# Substitutions in a minibinder against a bacterial methyltransferase

The starting design is an 85-residue minibinder with three helices, set against a bacterial class I SAM-dependent methyltransferase.

Target sequence: MNVAYDQYYQTENYFGEPYPELIQFMQDHPEKGKVLDLGCGQGRDAIALARLGYVVTGIDNSKVGIDQMLEISRAEKLKLEGQVGDIYSFDGFNEFDIILLDSMFHFAKEDREKEIGFLKKIVANIKKGGILICCMQDAEDKVKTFKETIDTEVNPILLVDKAFPYLFEDSESGQQFAIDYRMMVLKI

Starting binder: NKSSSDTRREFKKAFREFRRLLREHKRIQERELSEDSEEELVEVSQELKKAFRNLLKLYPEGNGSDPEITELFIDAFLEFNRVIR

Here is the predicted structure of the unmutated complex.
């Protein structure tokens, strides 16, 4: 039944705007290279980064999300492509200058081992000198898990480590809340 | 209005329903992508969205007096954001 699906995905900004902190870093970064948006959804971040001049690839399990992102890409003539697929099976990490991990890692009990393993795979296969950007909940145990997983594999250079509020408003009810978030930018 | 223990119980019931739908969404998404899987995914996604909105309705508006409820809500949002984004 496609009507319910269309109604759901017609709200372009349901999860809000890209974080100002992410946009500021990407605007200030001197080389507008190739970015992988891993788990891109409808392309909130990917579209914004392509508008800044990056060459962006988004990968997500959602065909409808990818299709909506690509409609915008086509309309605006962005250098933005999308792949529908299982993100855990992706293995093209070494093609990208920047890998974006926005809300990819929560380290919840059920997924912790899988997420740690996947993060290790990303770190092992990102190109030398590549940049990893992680936006996640600013929870001490989760941030520690993220950093320790990476430090086990490499000696990264921490370029940015910044806390910020992730502001959400439900469009139908108008109800609002904020979650403590953190952006960590690492040069591998 | 309702007592805090009643509201708390209703939230936990809604949270269990949200978690049930989240697991169902994950199971469907892990199968091979197909036209039939897309239809199932749409239906479960709409149910999941309704379940999240029920949690939001039951969540104390920034009063933050119950750390357990706050943690459950944040976990639900983070999973919802990852799955539906």

Every structure and every verdict on binding here comes from computation rather than measurement.

Binder helix 3 lays F77 against target Y166, F168, F177 and I179, and F80 against target Y14 and F15. Just beyond it, the terminal R85 hydrogen-bonds to the backbone of target G39 and D102. Helix 2 adds salt bridges from R53 to target D170 and E172, while helix 1 touches the target through R19 and Q29.

Each variant is compared with the parent sequence, meaning the best design so far. Substitutions are always in the binder, and target residues are marked as such.

## N81H and I84L

Q: What do histidine at 81 and leucine at 84 do for helix 3?

A: The pair is computed to be favorable. H81 keeps the asparagine's packing against target F15 and its hydrogen bond to target S103, and its ring also packs against and hydrogen-bonds to target Y166. L84 meets target Y8 and F15, as isoleucine did. A polar ring plausibly suits this aromatic site, though neither substitution is tested alone. Both enter the parent sequence.

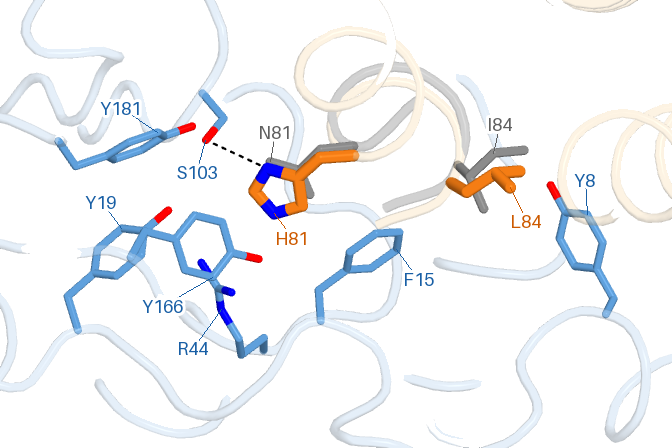
N81H and I84L near target F15, S103 and Y166, with old side chains gray, new ones orange and target residues blue. Dashes in these pictures mark polar contacts in a single prediction; the text follows the consensus of the predictions, so the two can differ.

## F77M and F80M

Q: How does the design respond to methionine at both 77 and 80?

A: The change is expected to reduce affinity sharply. M77 still reaches target F168, F177 and I179 but loses target F15 and Y166, while M80 loses target Y14. Methionine is hydrophobic, but its flexible chain probably fits these aromatic neighbors less well than a flat ring.

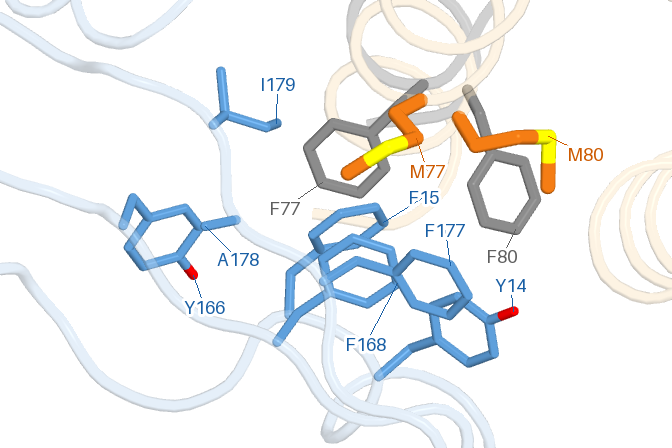
F77M and F80M among target Y14, F15, Y166 and F168.

## H81Q and R85M

Q: What follows from glutamine at 81 and methionine at 85?

A: This variant is computed to be unfavorable. Q81 keeps the histidine's partners. M85 rests against target F15 and R44 but cannot donate arginine's hydrogen bonds to the backbone of target G39 and D102, which may be the main cost.

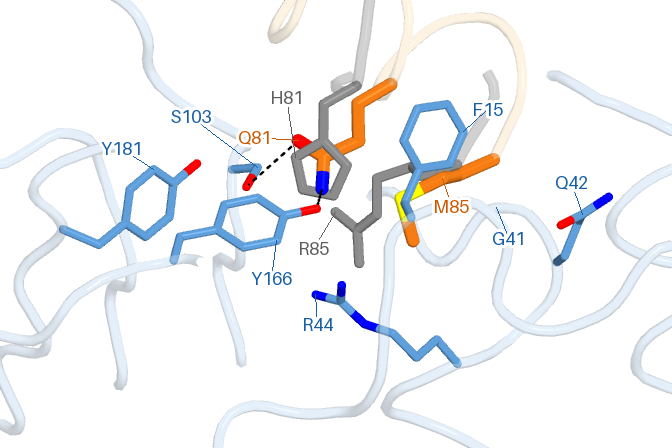
H81Q and R85M beside target F15, R44, S103 and Y166.

## E38D, F77G and R82Y

Q: How do aspartate at 38, glycine at 77 and tyrosine at 82 fare?

A: They are computed to be strongly unfavorable. With no side chain, G77 only grazes the target's hydrophobic patch. Y82 touches target S103 but gives up the salt bridges to target D111 and E115, and the shorter D38 leaves target K63. The missing ring is a likely cause, although the losses cannot be separated.

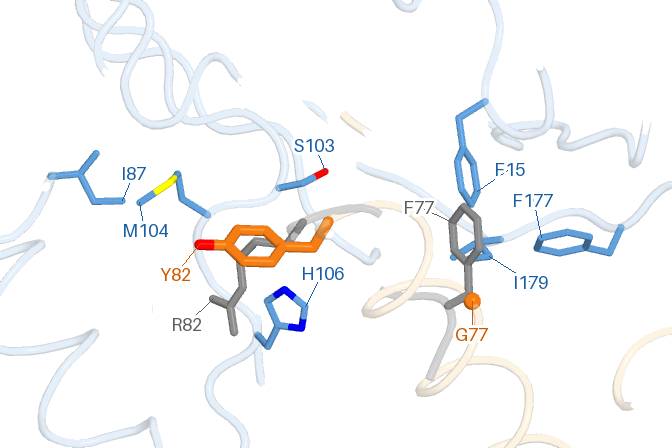
F77G and R82Y with target S103, H106, F177 and I179.

## V42L, L78F and R85L

Q: What happens with leucines at 42 and 85 and phenylalanine at 78?

A: A large drop in affinity is expected. L85 loses the side-chain hydrogen bonds to target G39 and D102. F78 keeps the leucine's packing partners but not its backbone hydrogen bond to target H106, and L42 finds no lasting contact. A hydrocarbon side chain at 85 seems poorly matched to the polar backbone around it.

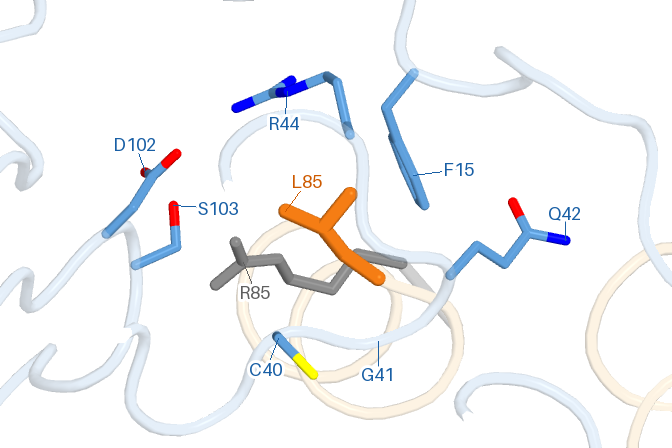
R85L near target F15, G41, Q42 and R44.

## F77L, L84Y and R85Q

Q: Where do leucine at 77, tyrosine at 84 and glutamine at 85 take the design?

A: The combination is computed to be highly unfavorable. L77 loses target Y166 and F177, and Y84 loses target F15. Q85 retains only a backbone hydrogen bond with target Q42. Glutamine can donate hydrogen bonds, but it may lack the reach or charge to replace arginine here.

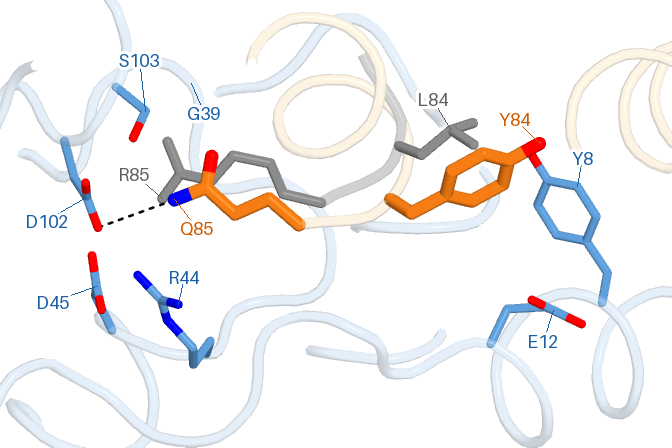
L84Y and R85Q with target Y8, G39 and D102.

## V42R, K49V and L78N

Q: What is the effect of arginine at 42, valine at 49 and asparagine at 78?

A: Together they are expected to reduce affinity. R42 gains packing against target Y5, but V49 no longer reaches target Y14. N78 hydrogen-bonds to target Q137 while losing target Y181 and the backbone bond to target H106. The new contacts apparently do not repay the lost ones.

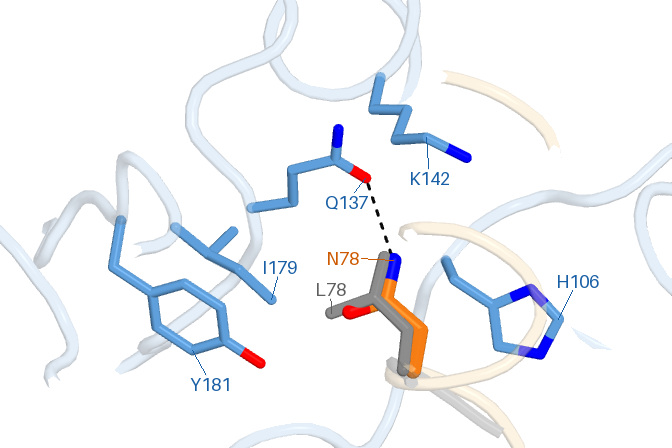
L78N beside target H106, Q137 and Y181.

## Q29S and R85L

Q: How does leucine at 85 behave alongside serine at 29?

A: This pair is computed to be unfavorable. S29 lets go of target N61, and L85 merely brushes the site where arginine made hydrogen bonds. That fits the pattern of the other uncharged replacements at 85, though each comes with additional substitutions.

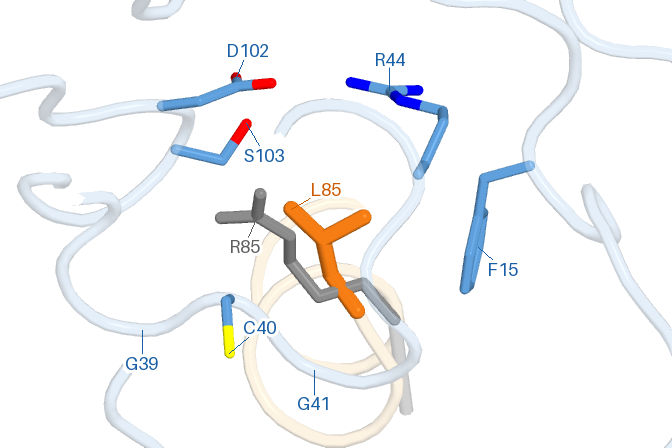
R85L with target F15, G39, G41 and D102.

## Q29V, R82G and R85K

Q: What about lysine at 85, with valine at 29 and glycine at 82?

A: The variant is expected to reduce affinity. K85 preserves the hydrogen bonds to target G39 and D102, and V29 still meets target N61. G82 drops arginine's packing and salt bridges, and binder L78 loses its backbone bond to target H106. Glycine may also loosen the end of the helix.

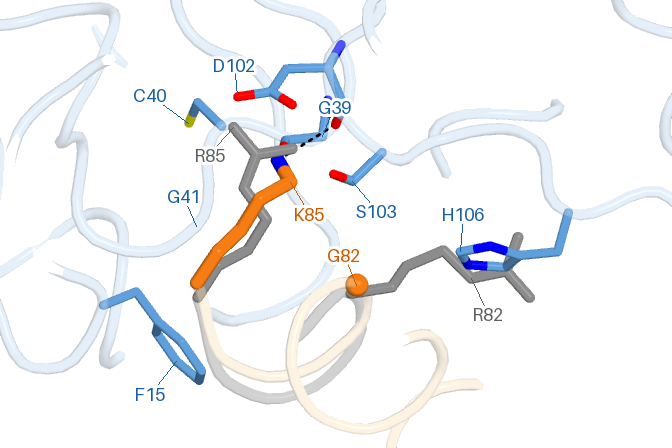
R82G and R85K near target G39, D102, S103 and H106.

## V42I and R85K

Q: And if lysine at 85 is paired with isoleucine at 42?

A: Predicted affinity is about unchanged. K85 reproduces arginine's contacts, while I42 packs against target A4, Y5 and V64, where valine only skimmed target A4. Lysine's long, positively charged side chain appears to be an adequate substitute. The parent sequence stays as it is.

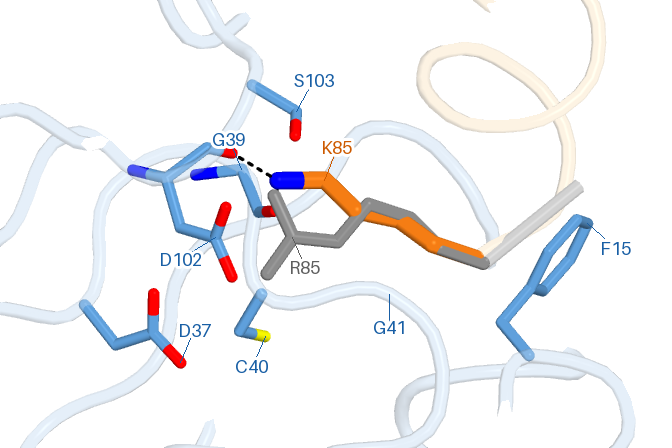
R85K beside target F15, G39 and D102.

## E30M and F52Y

Q: What comes of methionine at 30 and tyrosine at 52?

A: The result is computed to be unfavorable. M30 picks up target D86, but Y52 loses the phenylalanine's contact with target F177, and binder F77 slips away from target F15 and Y166. The added hydroxyl may disturb the aromatic packing.

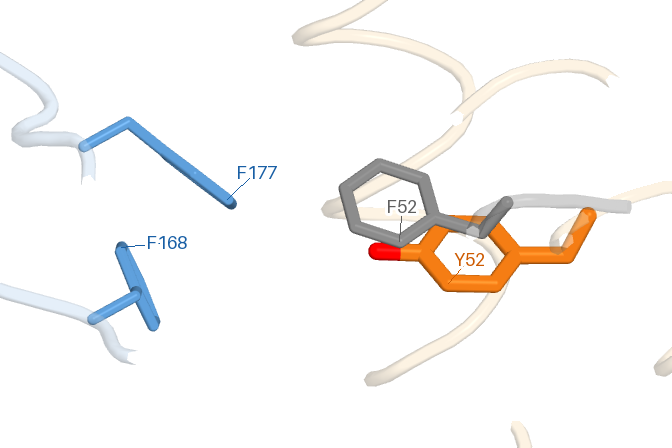
F52Y with target F168 and F177.

## H25D and V42D

Q: Do aspartates at 25 and 42 make a difference?

A: They are expected to reduce affinity. Neither holds a target contact; before, H25 had none and V42 only grazed target A4. The contacts do not explain this result, though aspartate's low helix propensity is one possible reason.

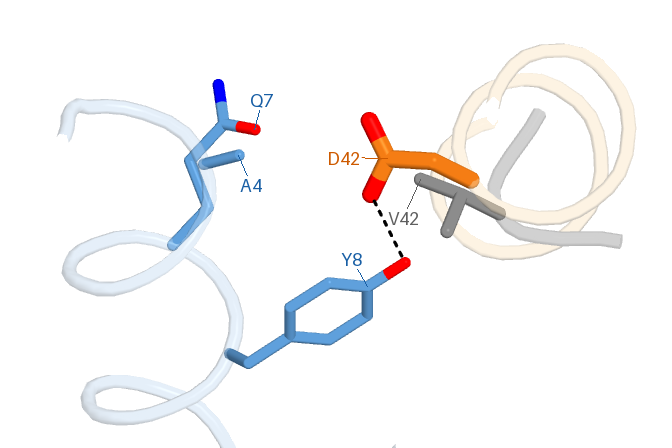
V42D near target A4, Q7 and Y8.

## F77L and R82V

Q: How do leucine at 77 and valine at 82 compare with the parent sequence?

A: They are computed to be strongly unfavorable. L77 loses target Y166, and V82 cannot form the salt bridges to target D111 and E115. Binder L84 and R85 also come away from target F15, suggesting that the whole end of the helix sits less snugly.

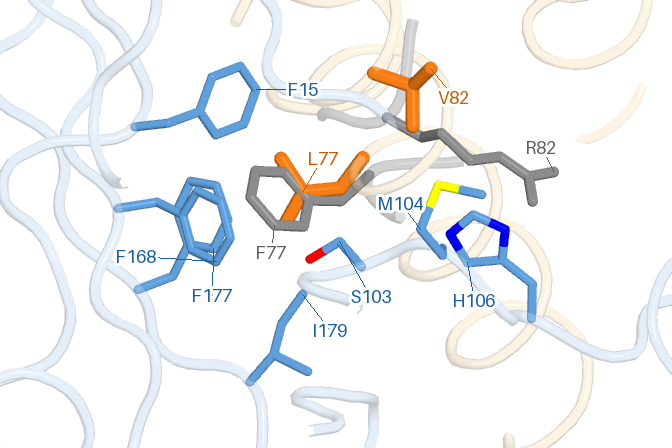
F77L and R82V among target F15, H106, F168 and F177.

## I74Y, D75W and L78F

Q: What do aromatic rings at 74, 75 and 78 do?

A: The set is computed to be roughly neutral. Y74 keeps target I179 and adds target Q137, while W75, like the aspartate, makes only glancing contact. F78 shifts from target Q137 and Y181 toward target M104 and F105, and binder H81 loses target Y166. Gains and losses may cancel, and nothing is carried forward.

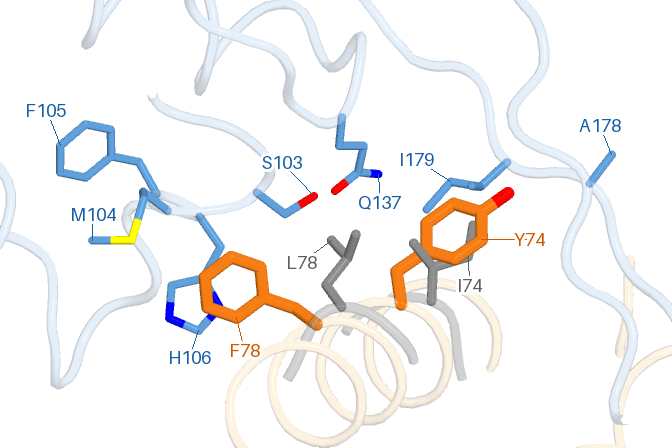
I74Y and L78F with target M104, F105, H106, Q137 and I179.

## L41E and P60N

Q: What happens when helix 2 takes glutamate at 41 and asparagine at 60?

A: The pair is expected to enhance affinity. Neither position had a stable target contact. Now E41 hydrogen-bonds to target S62 and packs against target V64, while N60 hydrogen-bonds to target Q175 and the backbone of target Q176. These polar side chains seem to secure the helix toward both ends, and either or both could account for the gain. Both join the parent sequence.

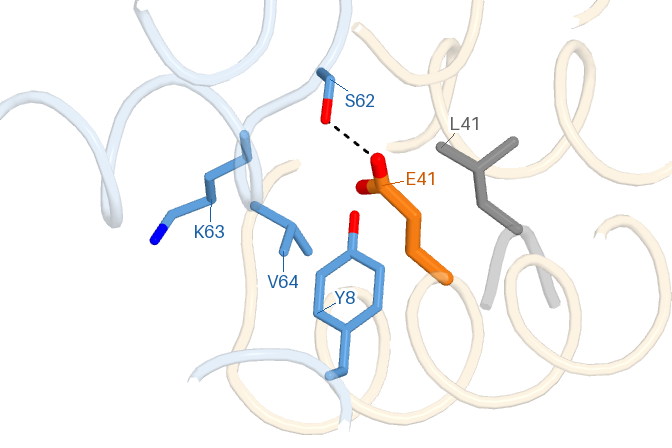
L41E beside target S62, K63 and V64.

## E38V, A51T and R82S

Q: How does the design take valine at 38, threonine at 51 and serine at 82?

A: Little change in affinity is expected. V38 loses a salt bridge to target K63, but gains target Y5 and removes a negative charge near target D67. Position 51 stays off the interface. S82 trades arginine's contacts, including the salt bridges, for a hydrogen bond to the backbone of target S103. Those bridges therefore look dispensable here, which cautions against blaming earlier losses on them alone. The substitutions are not kept.

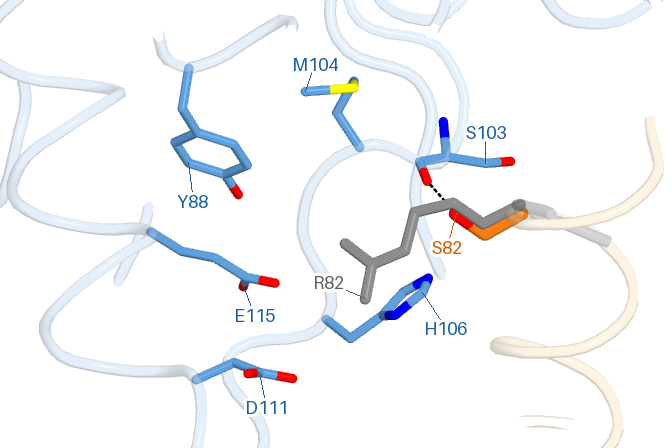
R82S with target S103, H106, D111 and E115.

## E39R, S45L and R85K

Q: What results from arginine at 39, leucine at 45 and lysine at 85?

A: This variant is computed to be favorable. L45 packs against target Y8 and V64, where serine had no firm contact. K85 keeps the bonds to target G39 and D102, and adds a salt bridge to target D37 and a backbone bond with target G43. R39 only brushes target N2. Since R85K also appears in variants with no predicted gain, the benefit may depend on the new packing or the changed parent sequence. All three are kept.

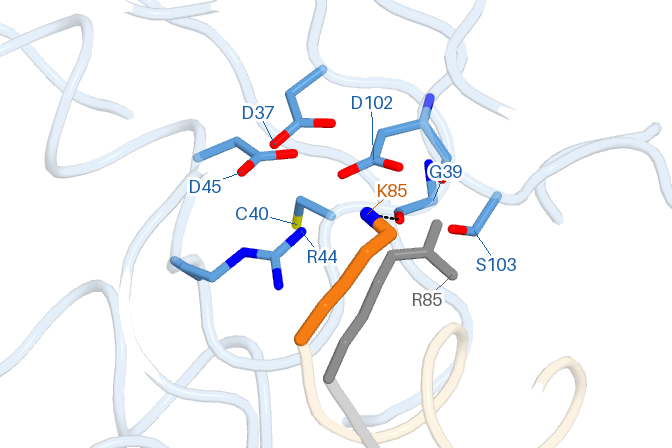
R85K among target D37, G39, D102 and S103.

## The resulting design

The best design carries E39R, L41E, S45L, P60N, N81H, I84L and R85K. Together they are expected to enhance affinity greatly over the start, and the interface is predicted with confidence.

Final binder: NKSSSDTRREFKKAFREFRRLLREHKRIQERELSEDSEREEVEVLQELKKAFRNLLKLYNEGNGSDPEITELFIDAFLEFHRVLK

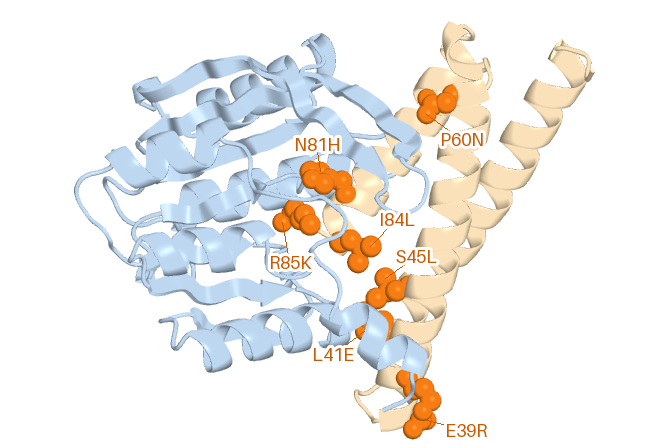
The final complex, with the target pale blue, the binder pale orange and side chains that differ from the start as orange spheres.

## What this target wants from a binder

The predictions favor an aromatic center on helix 3, with F77 against target F15, Y166, F168, F177 and I179, and F80 against target Y14 and F15. Every variant that replaces F77 is computed to be strongly unfavorable, although none changes it alone. Around that center, they favor hydrophobic residues at 78 and 84 and a histidine at 81 that can both pack and hydrogen-bond.

At 85, the preference is for lysine or arginine, long positive donors that reach the backbone of target G39 and D102. Along helix 2, the favored variants place hydrogen-bonding side chains at 41 and 60, facing target S62 and Q175, and a leucine at 45 against target Y8 and V64. Position 82 appears to accept serine as well as arginine.

The predictions argue against removing the rings at 77 and 80 or putting an uncharged side chain at 85. On thinner evidence, they also discourage asparagine at 78, tyrosine at 52, aspartates at 25 and 42, and glycine, valine or tyrosine at 82.